Interface review of a minibinder for transcription elongation factor GreA

The starting design is a 68-residue, three-helix minibinder that lays its second helix against bacterial GreA, with the other two helices adding flanking contacts. The structures are models, and computation, not experiment, decides whether a mutation helps binding, hurts it or leaves it alone.

Target sequence: MSQIIVTAEGYKKMQDEIEHLKTTRRQEVADRLKDAISYGDLSENSEYQEAKEEQAFLEGKITSLSKEIQRAVIEKTTGTKESIHLGSKIKLKIDNDPTEEYEIVGAREADPFANKISNESPVGKGLLGRKKGEIFSIDAPVGTVKYEIVNILK

Starting design: DPQAIYRRMFRRLTKAIKRVEKAMKNGDDTKASRKRLKALKRAHLKLLAVINTDEEEWAAFADDDDDQ

A model of the two together, with the target as the first chain:
Amino acid sequence: MSQIIVTAEGYKKMQDEIEHLKTTRRQEVADRLKDAISYGDLSENSEYQEAKEEQAFLEGKITSLSKEIQRAVIEKTTGTKESIHLGSKIKLKIDNDPTEEYEIVGAREADPFANKISNESPVGKGLLGRKKGEIFSIDAPVGTVKYEIVNILK
Amino acid sequence: DPQAIYRRMFRRLTKAIKRVEKAMKNGDDTKASRKRLKALKRAHLKLLAVINTDEEEWAAFADDDDDQ
């Protein structure tokens, strides 16, 4: 599998999540199983079965997230407002639409509903390194799309 | 897999946009069809920013959807 590029903040969130799963969540599920076992009739105990299913789900989630962390690569940046980099927040005008705020994030963190632009998309690649006031275009299947960098906020 | 979902939505939006534009060129240019086209293009722009592909795959990707 290929490497996954993330921000330092994104990588820290992944580490925080796996730590929470490995400590707090594991203990919560272990306590549920312990309580369920105390009833003494495990073959027909739905609480025990539910806790076992939750345990399996949790361990699967830990395994999956651990693999993602192993493949994650943090792209180091200067973090200046002078040019767009991974982690930048910008005000961007797209064609004739109103100016909106966007964030440049790693591919794993991209979210079209939260205006989080993938640095691996053609849009993200076109934005990286550009400065306030620059205008560029991307040829999309439906026509040329114009992007104007109105401001770089962080 | 979010990328598979985004790519499928993108393909469907591209086809829908082309169908509406074709209908508008053939005389079905109404206030409703203009609003629909604008909404489709807006959604399409949001997906452009999250799909991990290069411009060469981009063109081939869109062309595969012309045969509906």

In the binder's second helix, Leu45, Leu48, Ala49 and Val50 meet largely nonpolar target surface, while Arg42 and Lys46 form salt bridges with the target's Asp97 and Glu100. The binder's Phe10, Trp58 and Ala62 gather around the target's Pro141. Each variant is compared with the parent sequence, the best design up to that point.

The variant with tyrosine 6 to phenylalanine and alanine 62 to leucine has a predicted grip no tighter or looser than before. Phe6, in the first helix, keeps the target's Pro112 and adds its Phe57, while Leu62, in the third, still meets Pro141. Gains and losses elsewhere may offset each other, and neither mutation is kept.

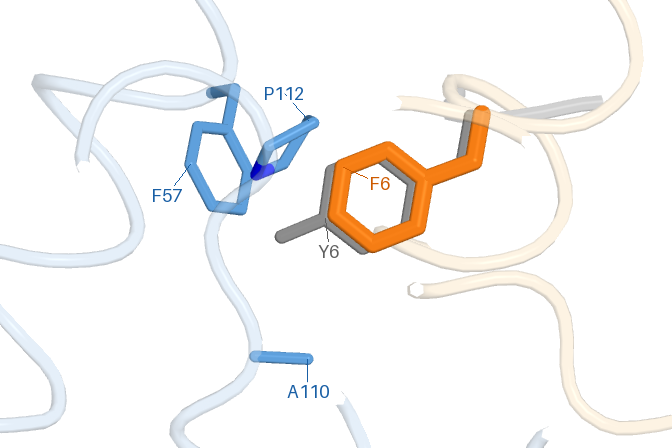
Tyrosine 6 to phenylalanine near the target's Phe57 and Pro112, with the old binder laid onto the new pose, the old side chain gray, the new one orange and target residues blue. These views use one predicted model apiece and draw its polar contacts as dashes; the description keeps to bonds found in a majority of the models.

With lysine 31 to proline, predicted affinity stays put. Proline can disrupt a helix, but neither residue at this second-helix position makes lasting contact with the target. The parent sequence stands.

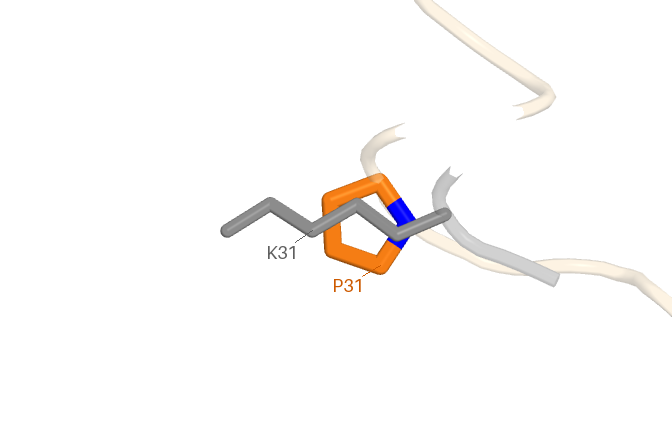
Lysine 31 to proline, with no target residue near enough to draw.

For leucine 48 to lysine, computed binding is much lower. Leu48 rests against the target's Ala140, whereas the lysine variant cannot be placed reliably at all. Burying a charge on this nonpolar patch is the likely cost, and the mutation is dropped.

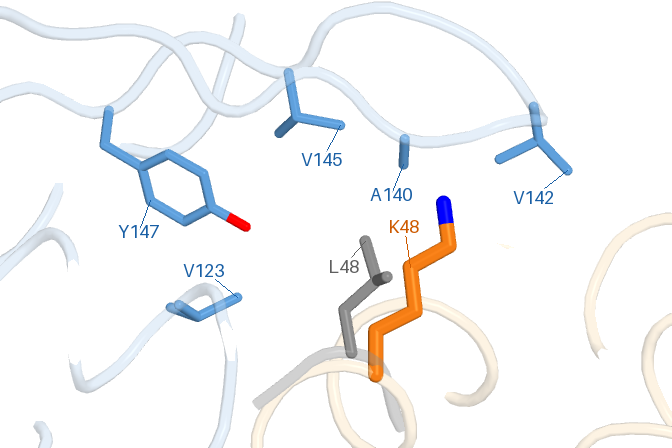
Leucine 48 to lysine among the target's Val123, Ala140, Val145 and Tyr147.

There is reason to expect that tyrosine 6 to glutamate, arginine 42 to glycine and leucine 48 to isoleucine together weaken binding. Glu6 loses the target's Pro112, Gly42 gives up the salt bridge to Asp97, and Ile48 trades Ala140 for Val123. Any of these could contribute, and none is kept.

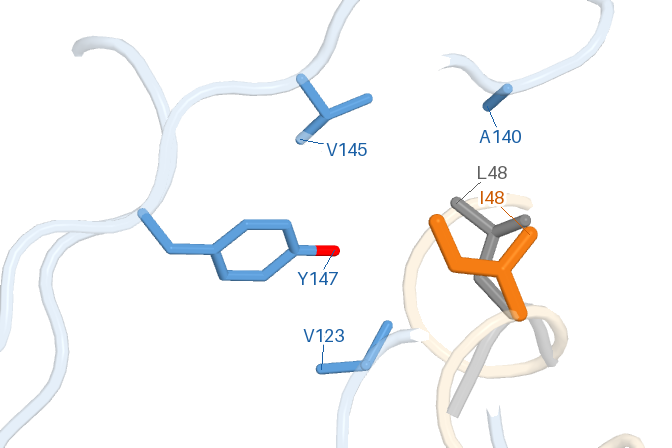
Leucine 48 to isoleucine near the target's Val123 and Ala140, with the old binder laid onto the new pose.

If lysine 18 becomes serine, predicted binding is comparable. This first-helix lysine only grazes the target's Pro141, so little seems lost when serine falls short of it. Lysine stays.

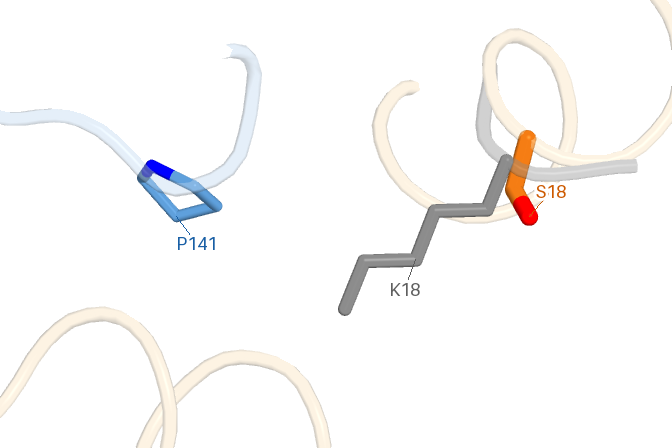
Lysine 18 to serine beside the target's Pro141.

The variant with isoleucine 17 to valine, leucine 48 to alanine and alanine 49 to glycine has a tighter predicted grip. Val17, in the first helix, still meets the target's Val142. Ala48 leaves Ala140 and brushes Ser121 through Val123. Gly49 sheds contacts with Ile117 and Val123 but keeps its backbone hydrogen bonds to Ser118 and Ser121, while the binder's Phe61 gains Pro141. Smaller side chains may let the helix settle better, though no single mutation can be credited. This becomes the parent sequence.

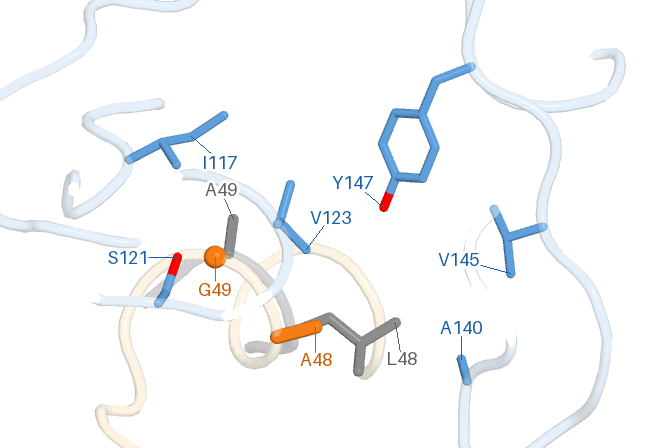
Alanine 49 to glycine and leucine 48 to alanine near the target's Ile117, Ser121, Val123 and Ala140.

With threonine 14 to isoleucine, leucine 45 to methionine and lysine 46 to phenylalanine, affinity will probably decrease. Ile14 leans more firmly on the target's Pro141, and Met45 adds Tyr147 to its contact with Val145. Phe46, however, forfeits the salt bridge to Glu100 and hydrogen bonds to Tyr102 and Asn115. That polar loss is a plausible cause, though untested alone, and all three are dropped.

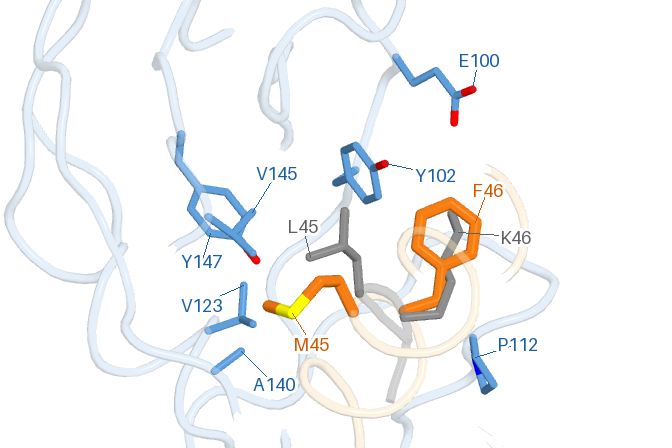
Leucine 45 to methionine and lysine 46 to phenylalanine near the target's Glu100, Tyr102, Val145 and Tyr147.

For phenylalanine 10 to valine, computed binding is steady. The shorter first-helix side chain no longer reaches the target's Pro141, but new contacts, including one between the binder's Ala59 and the target's Asp139, may compensate. Phenylalanine stays.

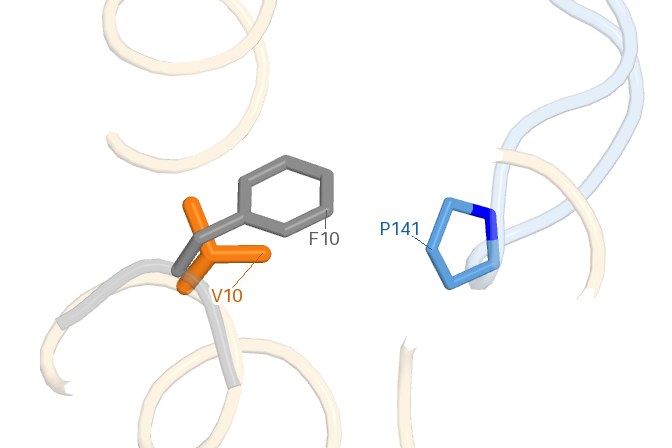
Phenylalanine 10 to valine beside the target's Pro141.

Valine 17 to threonine is expected to make binding neither stronger nor weaker. The two are similar in shape and both touch the target's Val142, which apparently tolerates a neighboring hydroxyl. The parent sequence keeps valine.

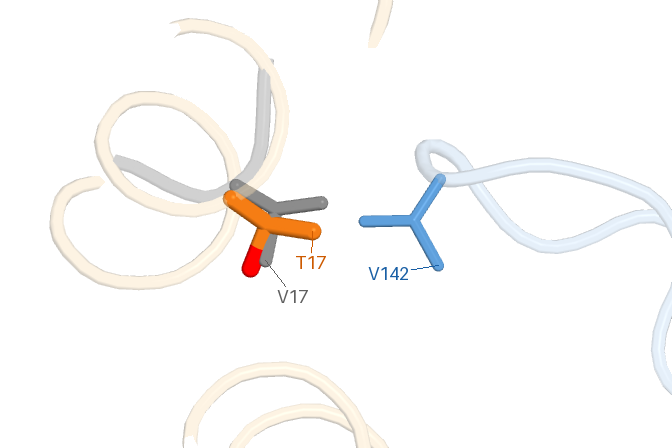
Valine 17 to threonine beside the target's Val142.

If lysine 46 becomes leucine and leucine 47 becomes glutamate, binding is likely to be poorer. Leu46 touches the target's Pro112 but cannot replace the polar bonds to Glu100, Tyr102 and Asn115. Glu47 retains only a trace of leucine's contact with Pro112, and the binder's Tyr6 loses that proline. Suspicion again falls on removing Lys46, though Glu47 may share the blame. Neither is kept.

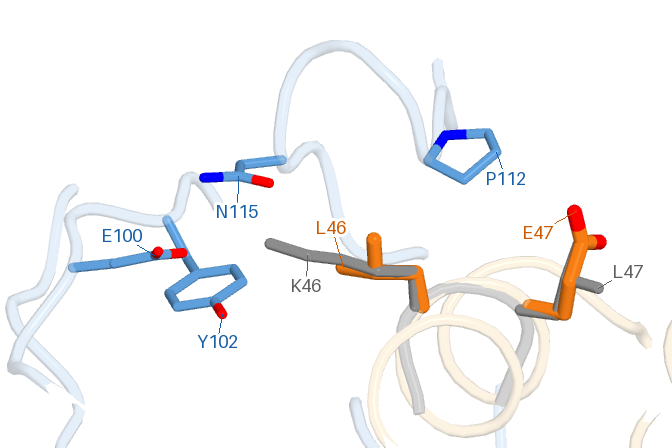
Lysine 46 to leucine and leucine 47 to glutamate near the target's Glu100, Tyr102, Pro112 and Asn115.

The variant with aspartate 1 to serine and asparagine 52 to valine is predicted to grip more tightly. Position 1 has no lasting target contact either way. In the loop after the second helix, Val52 gives up hydrogen bonds to the target's Ser118 and Glu120 and only skims Ala107 and Glu120. The contacts do not explain the gain. Both mutations enter the parent sequence.

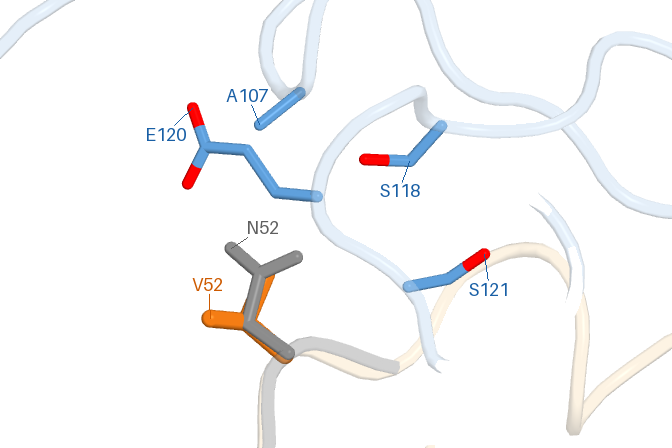
Asparagine 52 to valine near the target's Ala107, Ser118 and Glu120.

With threonine 14 to glycine, predicted affinity is unchanged. Threonine's contact with the target's Pro141 gives way to a faint one with Val142, while the binder's Trp58 gains Ile138. This first-helix side chain seems dispensable, but the mutation is not adopted.

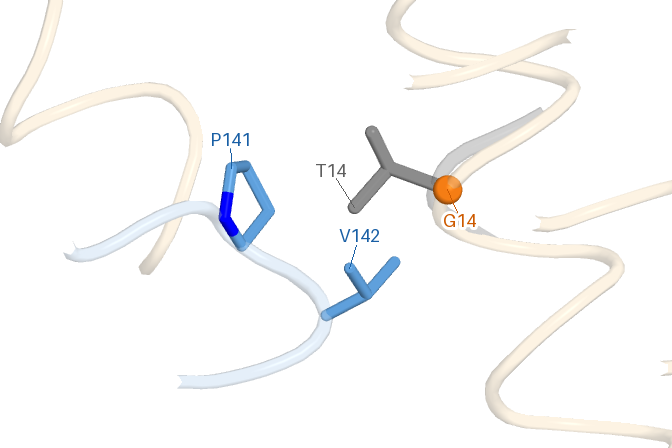
Threonine 14 to glycine beside the target's Pro141 and Val142.

For valine 50 to phenylalanine, computed binding is far lower. Valine sits against the target's loop of Ala110, Asp111 and Pro112, and the ring keeps those contacts while adding Lys116 and Ile117. The extra reach probably reflects crowding next to the backbone hydrogen bonds of the binder's Gly49. Valine stays.

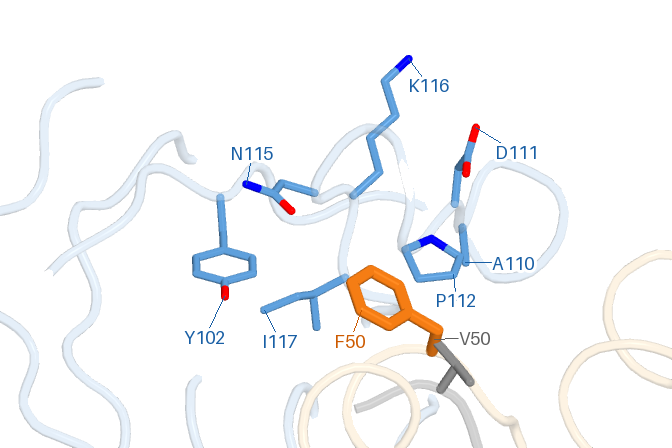
Valine 50 to phenylalanine among the target's Ala110, Asp111, Pro112, Lys116 and Ile117.

There is reason to expect that leucine 45 to alanine makes binding stronger. Leucine touches the target's Val145, whereas alanine meets Ile94. A small side chain that favors helix may seat more comfortably against these strands. The mutation joins the parent sequence.

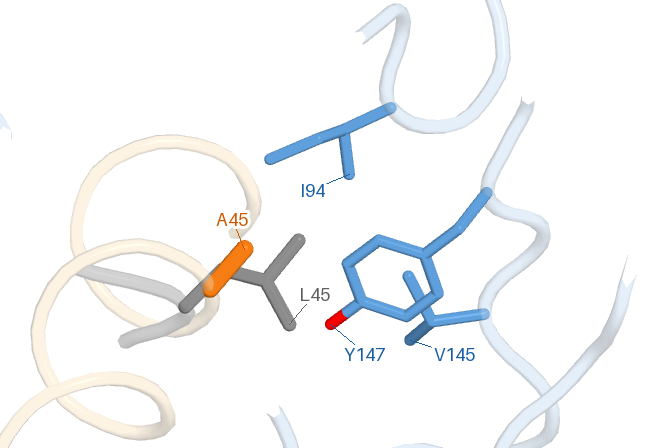
Leucine 45 to alanine near the target's Ile94, Val145 and Tyr147.

If alanine 48 becomes phenylalanine, binding is likely to be poorer. Alanine's light touch gives way to fuller contact with the target's Pro122, Val123, Ile138 and Ala140, but the bulk may prop the helix away from its best position. This fits the earlier variants here, in which only the one carrying alanine improved. Alanine stays.

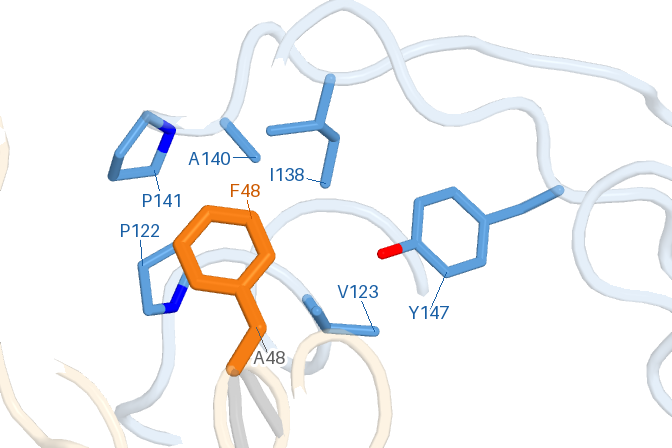
Alanine 48 to phenylalanine among the target's Pro122, Val123, Ile138 and Ala140.

The threonine 53 to phenylalanine variant has a looser predicted grip. This loop threonine lies against the target's Pro122, while the ring finds no lasting partner, perhaps because it is too large for the spot. Threonine is retained.

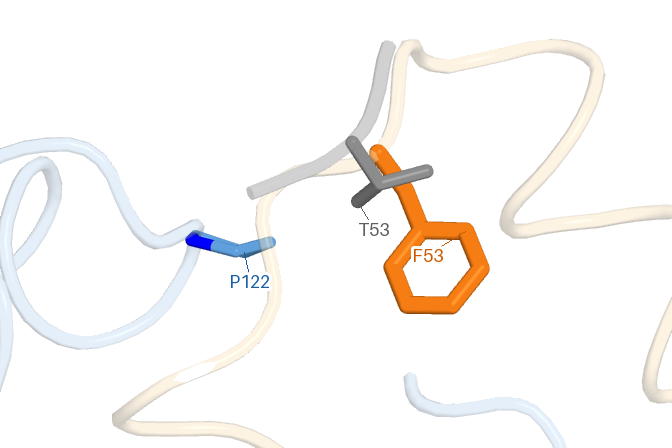
Threonine 53 to phenylalanine beside the target's Pro122.

With valine 50 to aspartate, affinity will probably fall sharply. Aspartate keeps the contacts with the target's Ala110 through Pro112 and adds a hydrogen bond to the backbone of Asp111. That is unlikely to repay stripping water from a carboxylate beside an acidic residue. The mutation is dropped, and the position appears sensitive to both charge and size.

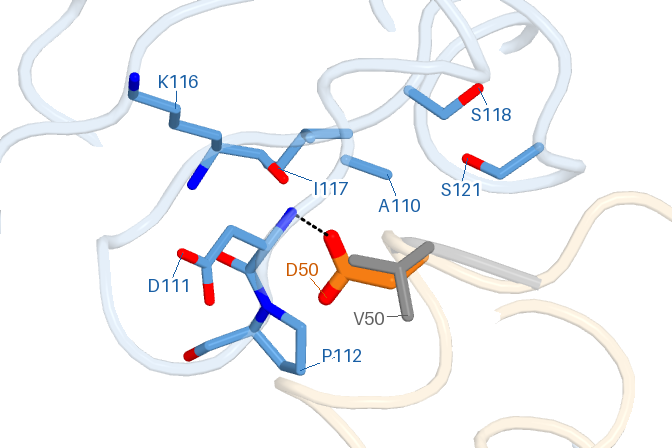
Valine 50 to aspartate near the target's Ala110, Asp111 and Pro112.

For isoleucine 51 to threonine, computed binding is lower. Both loop residues merely graze the target's Ser121 and Pro122, so the contacts offer no explanation. Isoleucine stays.

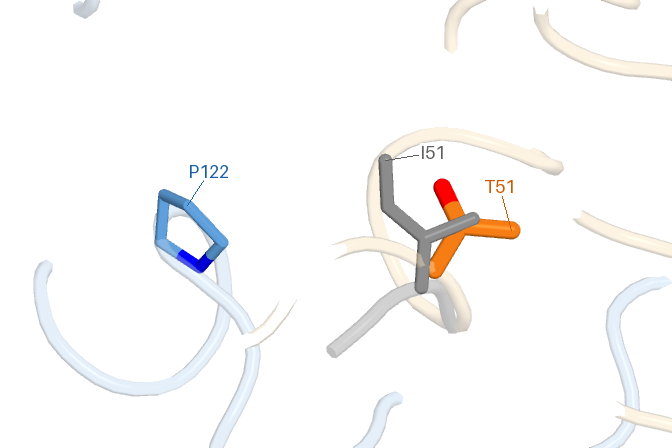
Isoleucine 51 to threonine near the target's Pro122.

The best design overall is the parent sequence established by leucine 45 to alanine, carrying Ser1, Val17, Ala45, Ala48, Gly49 and Val52. Its interface is modelled with confidence, and its predicted binding is far better than that of the starting design.

Final design: SPQAIYRRMFRRLTKAVKRVEKAMKNGDDTKASRKRLKALKRAHAKLAGVIVTDEEEWAAFADDDDDQ

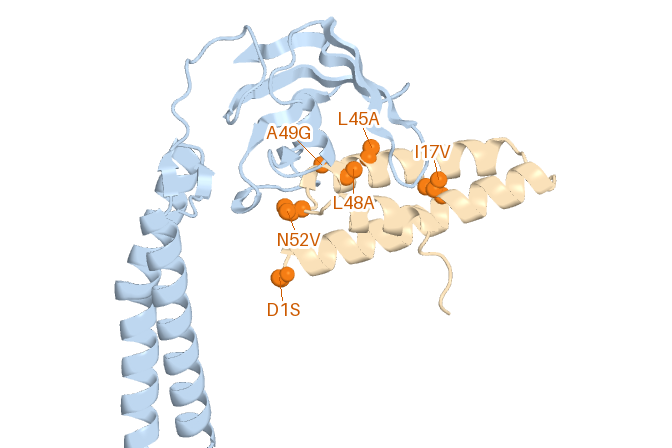
The final complex, with the target pale blue, the binder pale orange and side chains that differ from the start as orange spheres.

The predictions favor a binder whose second helix presents small side chains to GreA: alanine at 45 against the target's Ile94, alanine at 48 near Val123, and glycine at 49, whose backbone bonds to Ser118 and Ser121. Only the first is shown to help on its own. Binder position 50 suits a compact nonpolar residue such as valine against the target's Ala110 through Pro112. Lys46, paired with the target's Glu100 and Asn115, and Leu47, against its Pro112, look worth keeping, though the evidence comes from combined mutations.

In the binder's following loop, the predictions favor isoleucine at 51 and threonine at 53 by the target's Pro122, with valine at 52 supported only as one of a pair. The binder's Trp58, Phe61 and Ala62 cover the target's Pro141, while first-helix positions 10, 14, 17 and 18 each tolerate the substitution tried alone. The predictions argue against a charge or an aromatic ring at 48 or 50, and against a ring at 53, even where the new side chain touches more of the target.